Mutating a minibinder against Arabidopsis FAD synthetase 1

The target was chloroplastic FAD synthetase 1 (RIBF1) from Arabidopsis thaliana: AEGLSPVAGGIVALGKFDALHIGHRELAIQAARIGTPYLLSFVGLAEVLGWKPRAPIVAKCDRKRVLSSWASYCGNIAPVEFEIEFASVRHLNPQQFVEKLSRELRVCGVVAGENYRFGYRASGDASELVRLCKDFGISAYIINSVMDKNQVSVNTEEEDSKSKERGQVSSTRVRHALAAGDVRYVTELLGRPHRVISRTRTQDLTSKRGRISLQTSSLLNLPPGNGVYKACSLIVGDKHPISCKVIVDTSNLYIETEEERFHNSDESQEFQLLGIEFG

The starting design was an 81-residue minibinder: SPELRDLVQEYMELAEELRKLAKETGDELLKQAAEKISEAIDLLTRAYEIDGGDWELLDLVFEAMQLLDEAKRLIEQAVKT

Predicted complex (target, then binder):
């Protein structure tokens, strides 16, 4: 066949991949056990709504690094993210969406979480995904939710389905943990330290008193809440991380390190990308 | 373009003002408008906090926008009377 689709013959993980947390990683791992793993992401929802987008959990420029780090879990094949404009699919009913996966994108299989919803009015669920995929000749695999051990309550005697839902790793929990400044918990949910990316003026990388000051408006993704973070790393280009303390307030982020000058060889550029890892 | 959090805050303030005015005037249309705005706020708050996909979020927002349109019409009707 004329395989024009970049995901043709692949196994696509379906979901909302905003955080790339350990639940998202599990979907990619399961896809990789079956075939060539892809993540199918929708973009442009905020534009459809006429709203300013939320600050992303993972900076767009940092997503490939995160996905590459999953290669060791995925049989040495890093999953690849394929993006679809949401405007192009927002009106499709569940059958039409599965038809698009089969006939237009030519995927061989899909992997989705047990709570997956899709199609117009969110009318499709995981059971309908399995049924429709069978009708269109696509394999479908439903994956149990990854549980957040900190939210598996020993106090609850409620039904298993309610406990299961409340214990799931989720992007909402990542956002709440970040806002609370609980970077250790964020690390547990993400399976990696949280990395914030700043587009920083080159002149601001020269510390005069062991302190770099950045505006929070220069950040490309969501920082942790106001506070002092003592066990952080500063990443400048391909150099080894530099240990630092980071102070976050509403308008500014201050980085304290013993190195007074960061030796990025390209001082002719006005701006550079700076990585800050918390924890 | 406004952020969702800012929109929710603006509508909360509007609903509060409408409830106060409805109490002062006895205007049933303003009371109904405030109730519809409050329901829309609940839907938008759920959309902001639910870890759901793009279709789920769009559906909640669409329902909220319909409620806000209804509230607008009720307010316009109240002003004309």
């Amino acid at each position: 066949a004329e395989g024009l689709s970049p995901v043709a013959g692949g196994i696509v993980a379906l979901g909302k991949f905003d955080a790339l947390h350990i639940g998202h990683r599990e979907l990619a791992i399961q896809a990789a056990r079956i075939g060539t793993p892809y993540l199918l992401s929708f973009v442009g929802l905020a534009e459809v709504l006429g709203w300013k987008p939320r600050a992303p959990i993972v900076a767009k420029c940092d997503r490939k690094r995160v996905l590459s780090s999953w290669a060791s879990y995925c049989g040495n094949i890093a999953p690849v993210e394929f993006e679809i404009e949401f405007a192009s699919v927002r009106h499709l009913n569940p059958q039409q969406f599965v038809e698009k996966l089969s006939r237009e994108l030519r995927v061989c299989g899909v992997v989705a979480g047990e709570n997956y919803r899709f199609g117009y009015r969110a009318s499709g669920d995981a059971s309908e995904l399995v049924r429709l995929c069978k009708d269109f000749g696509i394999s479908a695999y439903i994956i149990n939710s990854v549980m957040d051990k900190n939210q598996v309550s020993v106090n609850t005697e409620e039904e298993d389905s309610k406990s299961k839902e409340r214990g799931q790793v989720s992007s909402t929990r990542v956002r709440h943990a970040l806002a609370a400044g609980d970077v250790r918990y964020v690390t547990e949910l993400l399976g990696r330290p949280h990395r914030v990316i700043s587009r920083t003026r080159t002149q601001d990388l020269t510390s005069k008193r062991g302190r770099i000051s950045l505006q929070t408006s220069s950040l490309l993704n969501l920082p942790p809440g106001n506070g002092v973070y003592k066990a952080c790393s500063l990443i400048v280009g391909d150099k080894h991380p530099i240990s630092c303390k980071v102070i976050v307030d509403t308008s500014n982020l201050y980085i304290e390190t013993e190195e007074e000058r960061f030796h990025n060889s390209d001082e002719s550029q006005e701006f550079q990308l700076l990585g800050i890892e918390f924890g | 373009s406004p952020e969702l959090r800012d929109l929710v805050q603006e509508y909360m303030e509007l609903a509060e003002e409408l409830r106060k005015l409805a109490k002062e005037t006895g205007d049933e249309l303003l009371k109904q408008a405030a109730e519809k705005i409050s329901e829309a706020i609940d839907l938008l708050t759920r959309a902001y906090e639910i870890d759901g996909g793009d279709w789920e979020l769009l559906d909640l927002v669409f329902e909220a926008m319909q409620l806000l349109d209804e509230a607008k019409r009720l307010i316009e009707q109240a002003v004309k009377t």

All structures and effects on binding described here were predicted by computer, not measured.

The first step was P2->L, in the binder's N-terminal loop, where proline shared a backbone hydrogen bond with target K52. The mutation was predicted to destabilize the complex slightly, so the starting design remained the parent, the best design so far. Leucine kept the bond, so the contacts did not explain the loss, though proline's rigid ring may have steadied the loop.

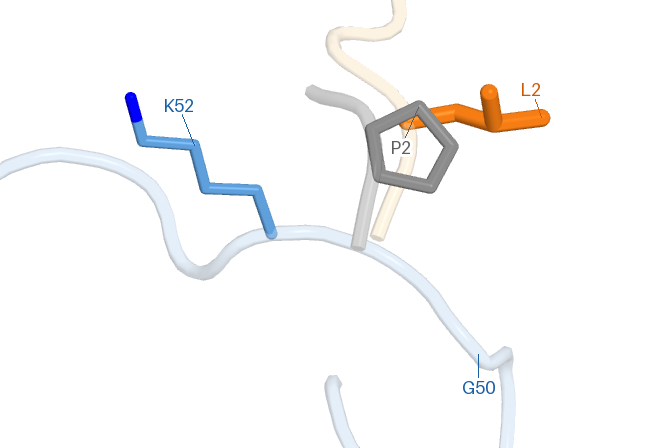
P2->L beside target G50 and K52, with the old side chain in gray, the new one in orange and target residues in blue. In every panel, a dashed line is a polar contact in that particular model; a bond that most other predictions lack is treated as absent in the text.

R5->L replaced a helix 1 arginine that had no lasting contact with the target. Predicted engagement waned slightly, and the mutation was dropped. Leucine made no contact either, but binder S1 and P2 lost their hold on target K52, and binder L7 left target W51, suggesting an indirect disturbance of the N-terminus.

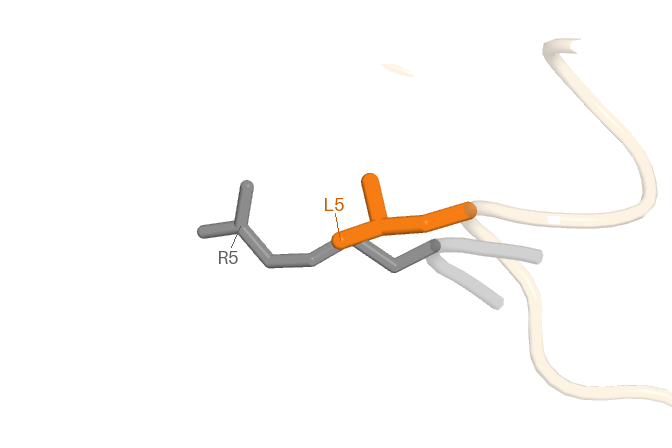
R5->L, with no target residue near enough to draw.

R46->Q/F62->M changed a helix 2 arginine outside the interface and a helix 3 phenylalanine resting against target R121. In short, binding was predicted to be slightly better, and the pair became the parent. Q46 stayed off the target, while M62 only grazed target Y120. Neither offered an evident reason for the gain.

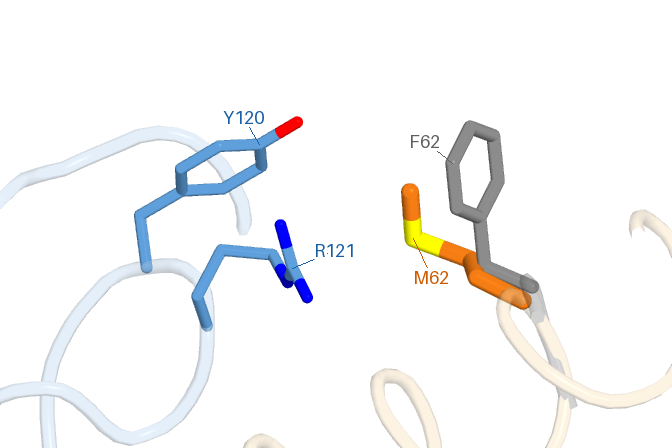
F62->M beside target Y120 and R121.

M12->K/G53->T altered a noncontacting helix 1 methionine and a glycine that brushed target K16 from the loop before helix 3. When the pair was modeled, the complex was stabilized, and both mutations were kept. Binder K12 made no contact, but T53 lay against target Y116 and hydrogen-bonded to the backbone of target R117. Threonine offers a methyl group and a hydroxyl where glycine has no side chain, making it the likelier contributor, though it was not tested alone.

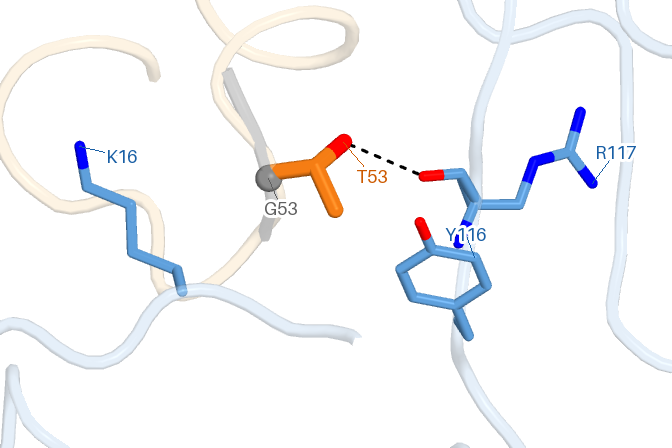
G53->T with target K16, Y116 and R117.

K12->M/Q46->R/T53->G restored three starting residues, removing two noncontacting side chains and the threonine that held target Y116 and R117. This made a looser predicted binder, and the parent stood. Glycine again only skimmed target K16, although binder D54 regained target F42. The result fit a role for T53 without separating it from the other two positions.

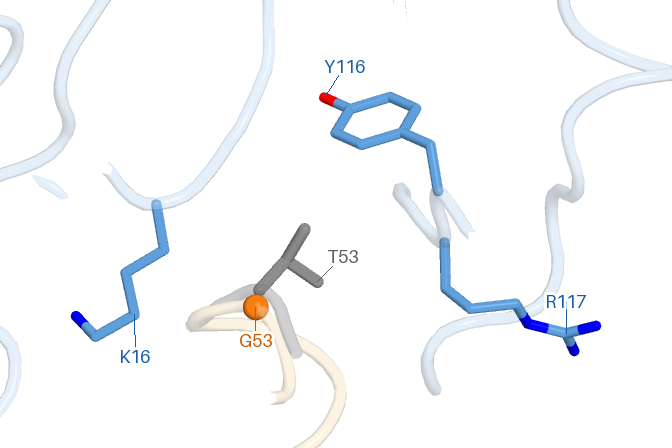
T53->G with target K16, Y116 and R117.

D51->N removed the charge from a binder loop aspartate that touched target S170 and hydrogen-bonded to target S171 and T172. The complex was predicted to be about as stable as before, and the mutation was not kept. Asparagine held S170 and S171, while the backbone of binder I50 picked up T172. The negative charge therefore seemed dispensable.

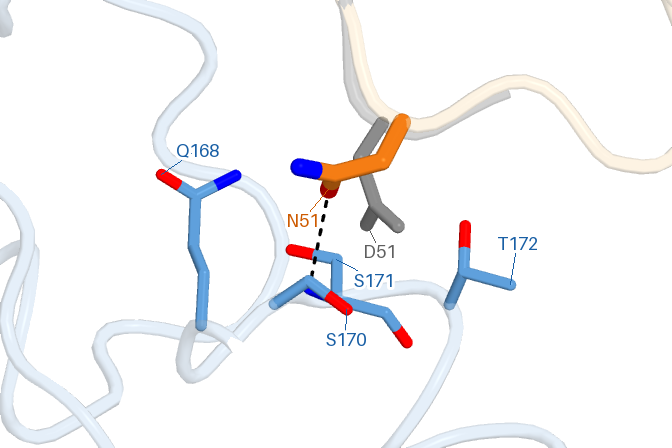
D51->N near target Q168, S170, S171 and T172.

D6->E/K72->M changed residues in helices 1 and 3, both clear of the target. Modeled engagement weakened slightly, so the pair was discarded. Neither new side chain reached the target. Binder S1 and P2 lost contacts around target W51 and K52 as binder E3 gained some, a mixed rearrangement that left the cause unclear.

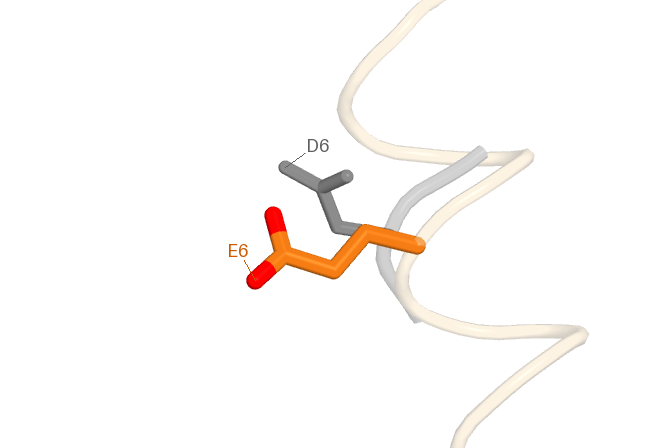
D6->E, with no target residue within drawing distance.

G52->Y/Q66->E replaced a loop glycine lightly touching target K16 and a helix 3 glutamine with no steady partner. The prediction was worse binding, and the parent was retained. Y52 leaned on target K164, and E66 formed a salt bridge with target R121. However, binder D51 came close to the like-charged target D18, binder Y48 lost its packing against target R54, and binder P2 lost its hydrogen bond. The bulky tyrosine may have displaced the loop, costing more than the new contacts returned.

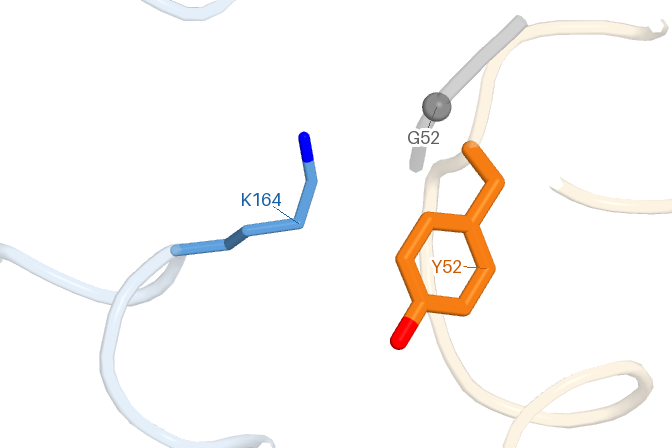
G52->Y beside target K164.

S1->K/E3->S changed the N-terminal loop, where serine touched target W51 and K52 and glutamate formed a salt bridge with that lysine. In the model the complex was slightly stabilized, and the pair was carried forward. K1 stayed on target W51 and S3 scarcely reached target K52, while binder L7 and M62 settled against target W51 and Y120, respectively. Added packing on these aromatic residues may have outweighed the lost salt bridge.

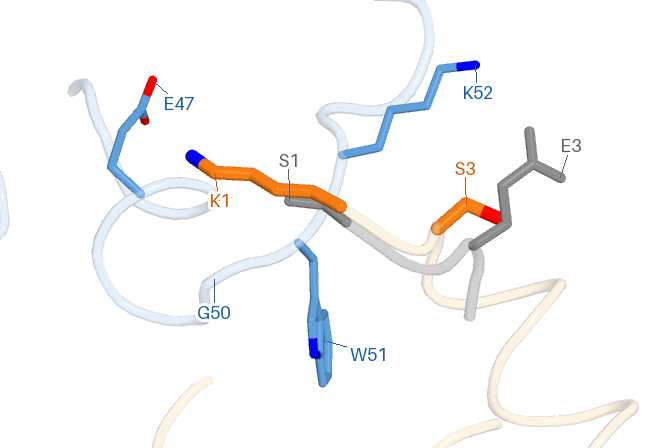
S1->K/E3->S with target E47, G50, W51 and K52.

Q9->E/L57->I/Q66->E replaced two noncontacting glutamines and a helix 3 leucine lying against target L45. Together they made a slightly tighter predicted binder, which became the parent. E9, in helix 1, stayed free, I57 touched target K16 as well as L45, and E66 again paired with target R121. Binder L58 gained target V48, while binder D51 lost target T172. Either the packing or the charge pairing could have helped. Finding E66 in an improved design also pointed toward Y52 as the earlier problem.

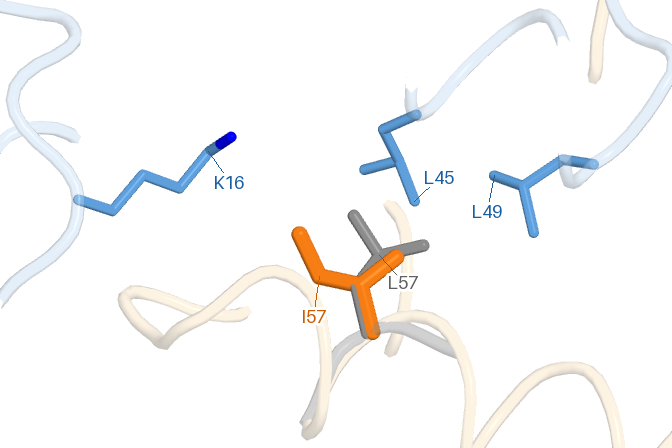
L57->I among target K16, L45 and L49.

K1->R/T81->E changed both ends of the binder, a lysine resting on target G50 and W51 and a threonine away from the interface. Predicted stability was essentially unchanged, and neither mutation was adopted. Arginine made the same contacts and E81 made none, as might be expected from a conservative swap and a free terminus.

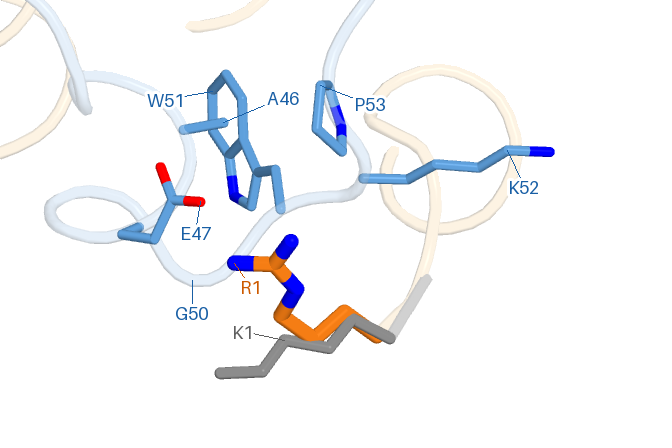
K1->R near target E47, G50, W51 and K52.

K1->R/D6->E replaced the same lysine, still on target G50 and W51, along with the noncontacting helix 1 aspartate. Computed engagement held about level, so the parent stayed. R1 touched only W51, and E6 had no partner. Binder I50 and E56 reached target K162, the latter through a salt bridge, but these additions brought no apparent benefit.

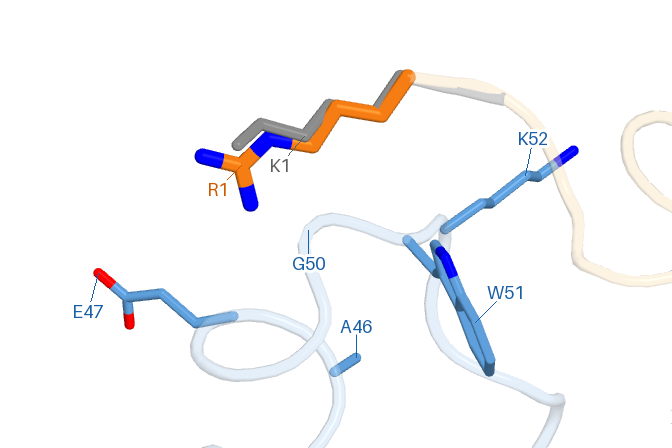
K1->R with target A46, E47, G50, W51 and K52.

D51->Q lengthened and neutralized the loop residue that touched target S170 and bonded to the backbone of target S171. The forecast was no real change in binding, and aspartate remained. Glutamine kept both contacts and added hydrogen bonds to target T172. Such bonds may gain little when they merely replace bonds to water.

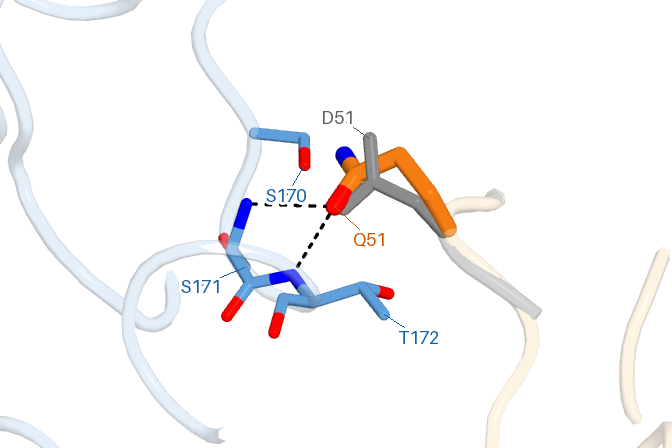
D51->Q beside target S170, S171 and T172.

E63->Q/M65->E altered a helix 3 glutamate at the fringe of target R121 and a nearby methionine with no stable contact. Modeling showed a slightly stabilized complex, and the pair joined the parent. Q63 still only brushed R121 and E65 stayed off the target, leaving the gain unexplained.

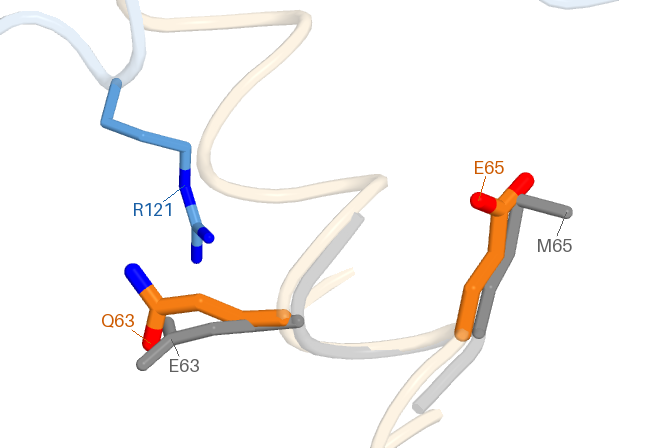
E63->Q/M65->E with target R121.

D51->S/I57->L changed the aspartate on target S170 and S171 and the isoleucine on target K16 and L45. The variant was predicted to bind neither more tightly nor more loosely, and was set aside. Serine bonded to target T172 instead, leucine kept only L45, and binder K1 gained a salt bridge with target E47. Both positions appeared tolerant, although opposing effects could have canceled.

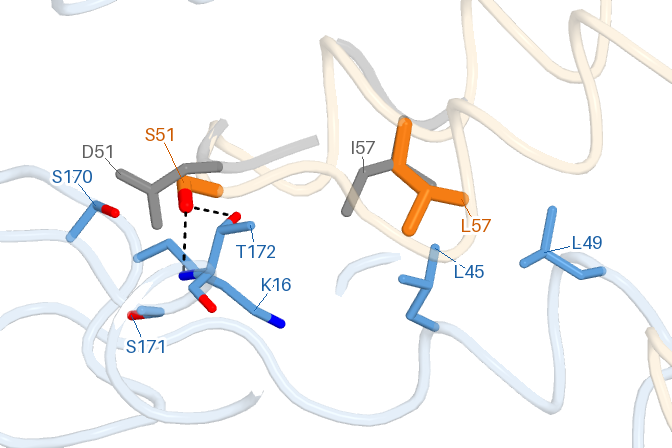
D51->S/I57->L with target K16, L45, L49 and S170 to T172.

D54->M replaced a helix 3 aspartate that formed a salt bridge with target K16 and sat against target F42, L45 and F86. It left the complex's predicted stability about the same and was not taken up. Methionine gave up the salt bridge, kept the hydrophobic neighbors and added target V43, while the backbone of binder G52 bonded to target K16. These contacts may have made up for the lost charge pair.

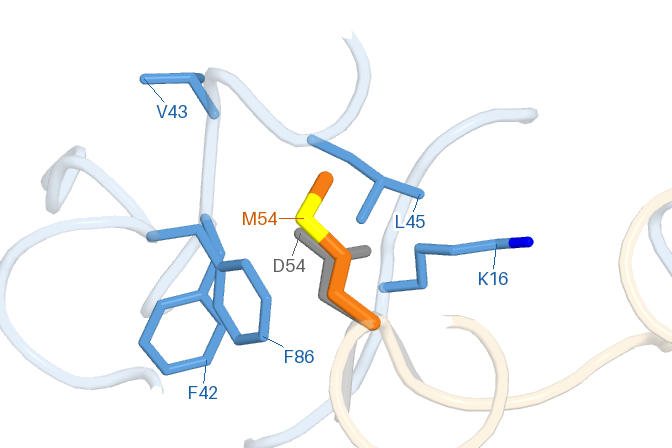
D54->M among target K16, F42, V43, L45 and F86.

The best design overall carried S1->K/E3->S/Q9->E/M12->K/R46->Q/G53->T/L57->I/F62->M/E63->Q/M65->E/Q66->E. Although most accepted steps were small, it was predicted to bind far better than the start, with a confidently modeled interface.

Its sequence was: KPSLRDLVEEYKELAEELRKLAKETGDELLKQAAEKISEAIDLLTQAYEIDGTDWEILDLVMQAEELLDEAKRLIEQAVKT

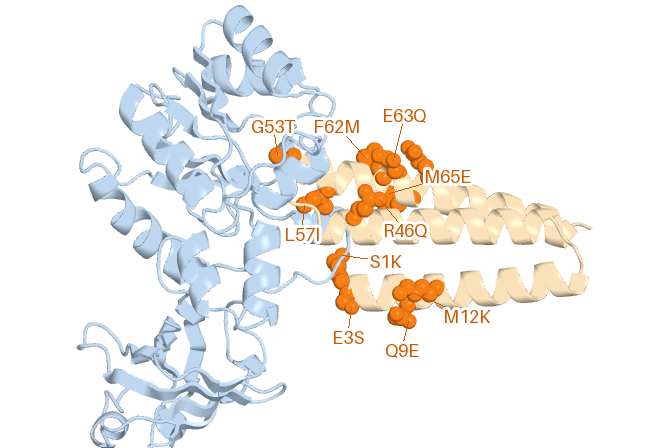
The whole final complex, with the target in pale blue, the binder in pale orange and side chains that differ from the start as orange spheres.

For this target, the predictions favored a helix with a hydrophobic face flanked by acids. Binder W55 nestled among target F42, F86, V89, F97 and F118, while binder I57, L58 and V61 covered target L45, V48, L49 and W51. Positions 55, 58 and 61 were never mutated, so their importance was inferred from contacts alone. Binder D59 and E66 paired with target R121, with binder M62 packed alongside, and position 54 accepted either aspartate or methionine.

In the preceding loop, the predictions favored designs with threonine at binder position 53, reaching target Y116 and R117. Every polar residue tried at position 51 could hydrogen-bond to target S171 or T172. At the N-terminus, they favored proline at position 2 and packing around target W51, with lysine or arginine at position 1. They argued against leucine at positions 2 and 5 and, less certainly because other mutations came along, against tyrosine at 52 and glycine at 53. An extra salt bridge or hydrogen bond did not reliably improve predicted binding.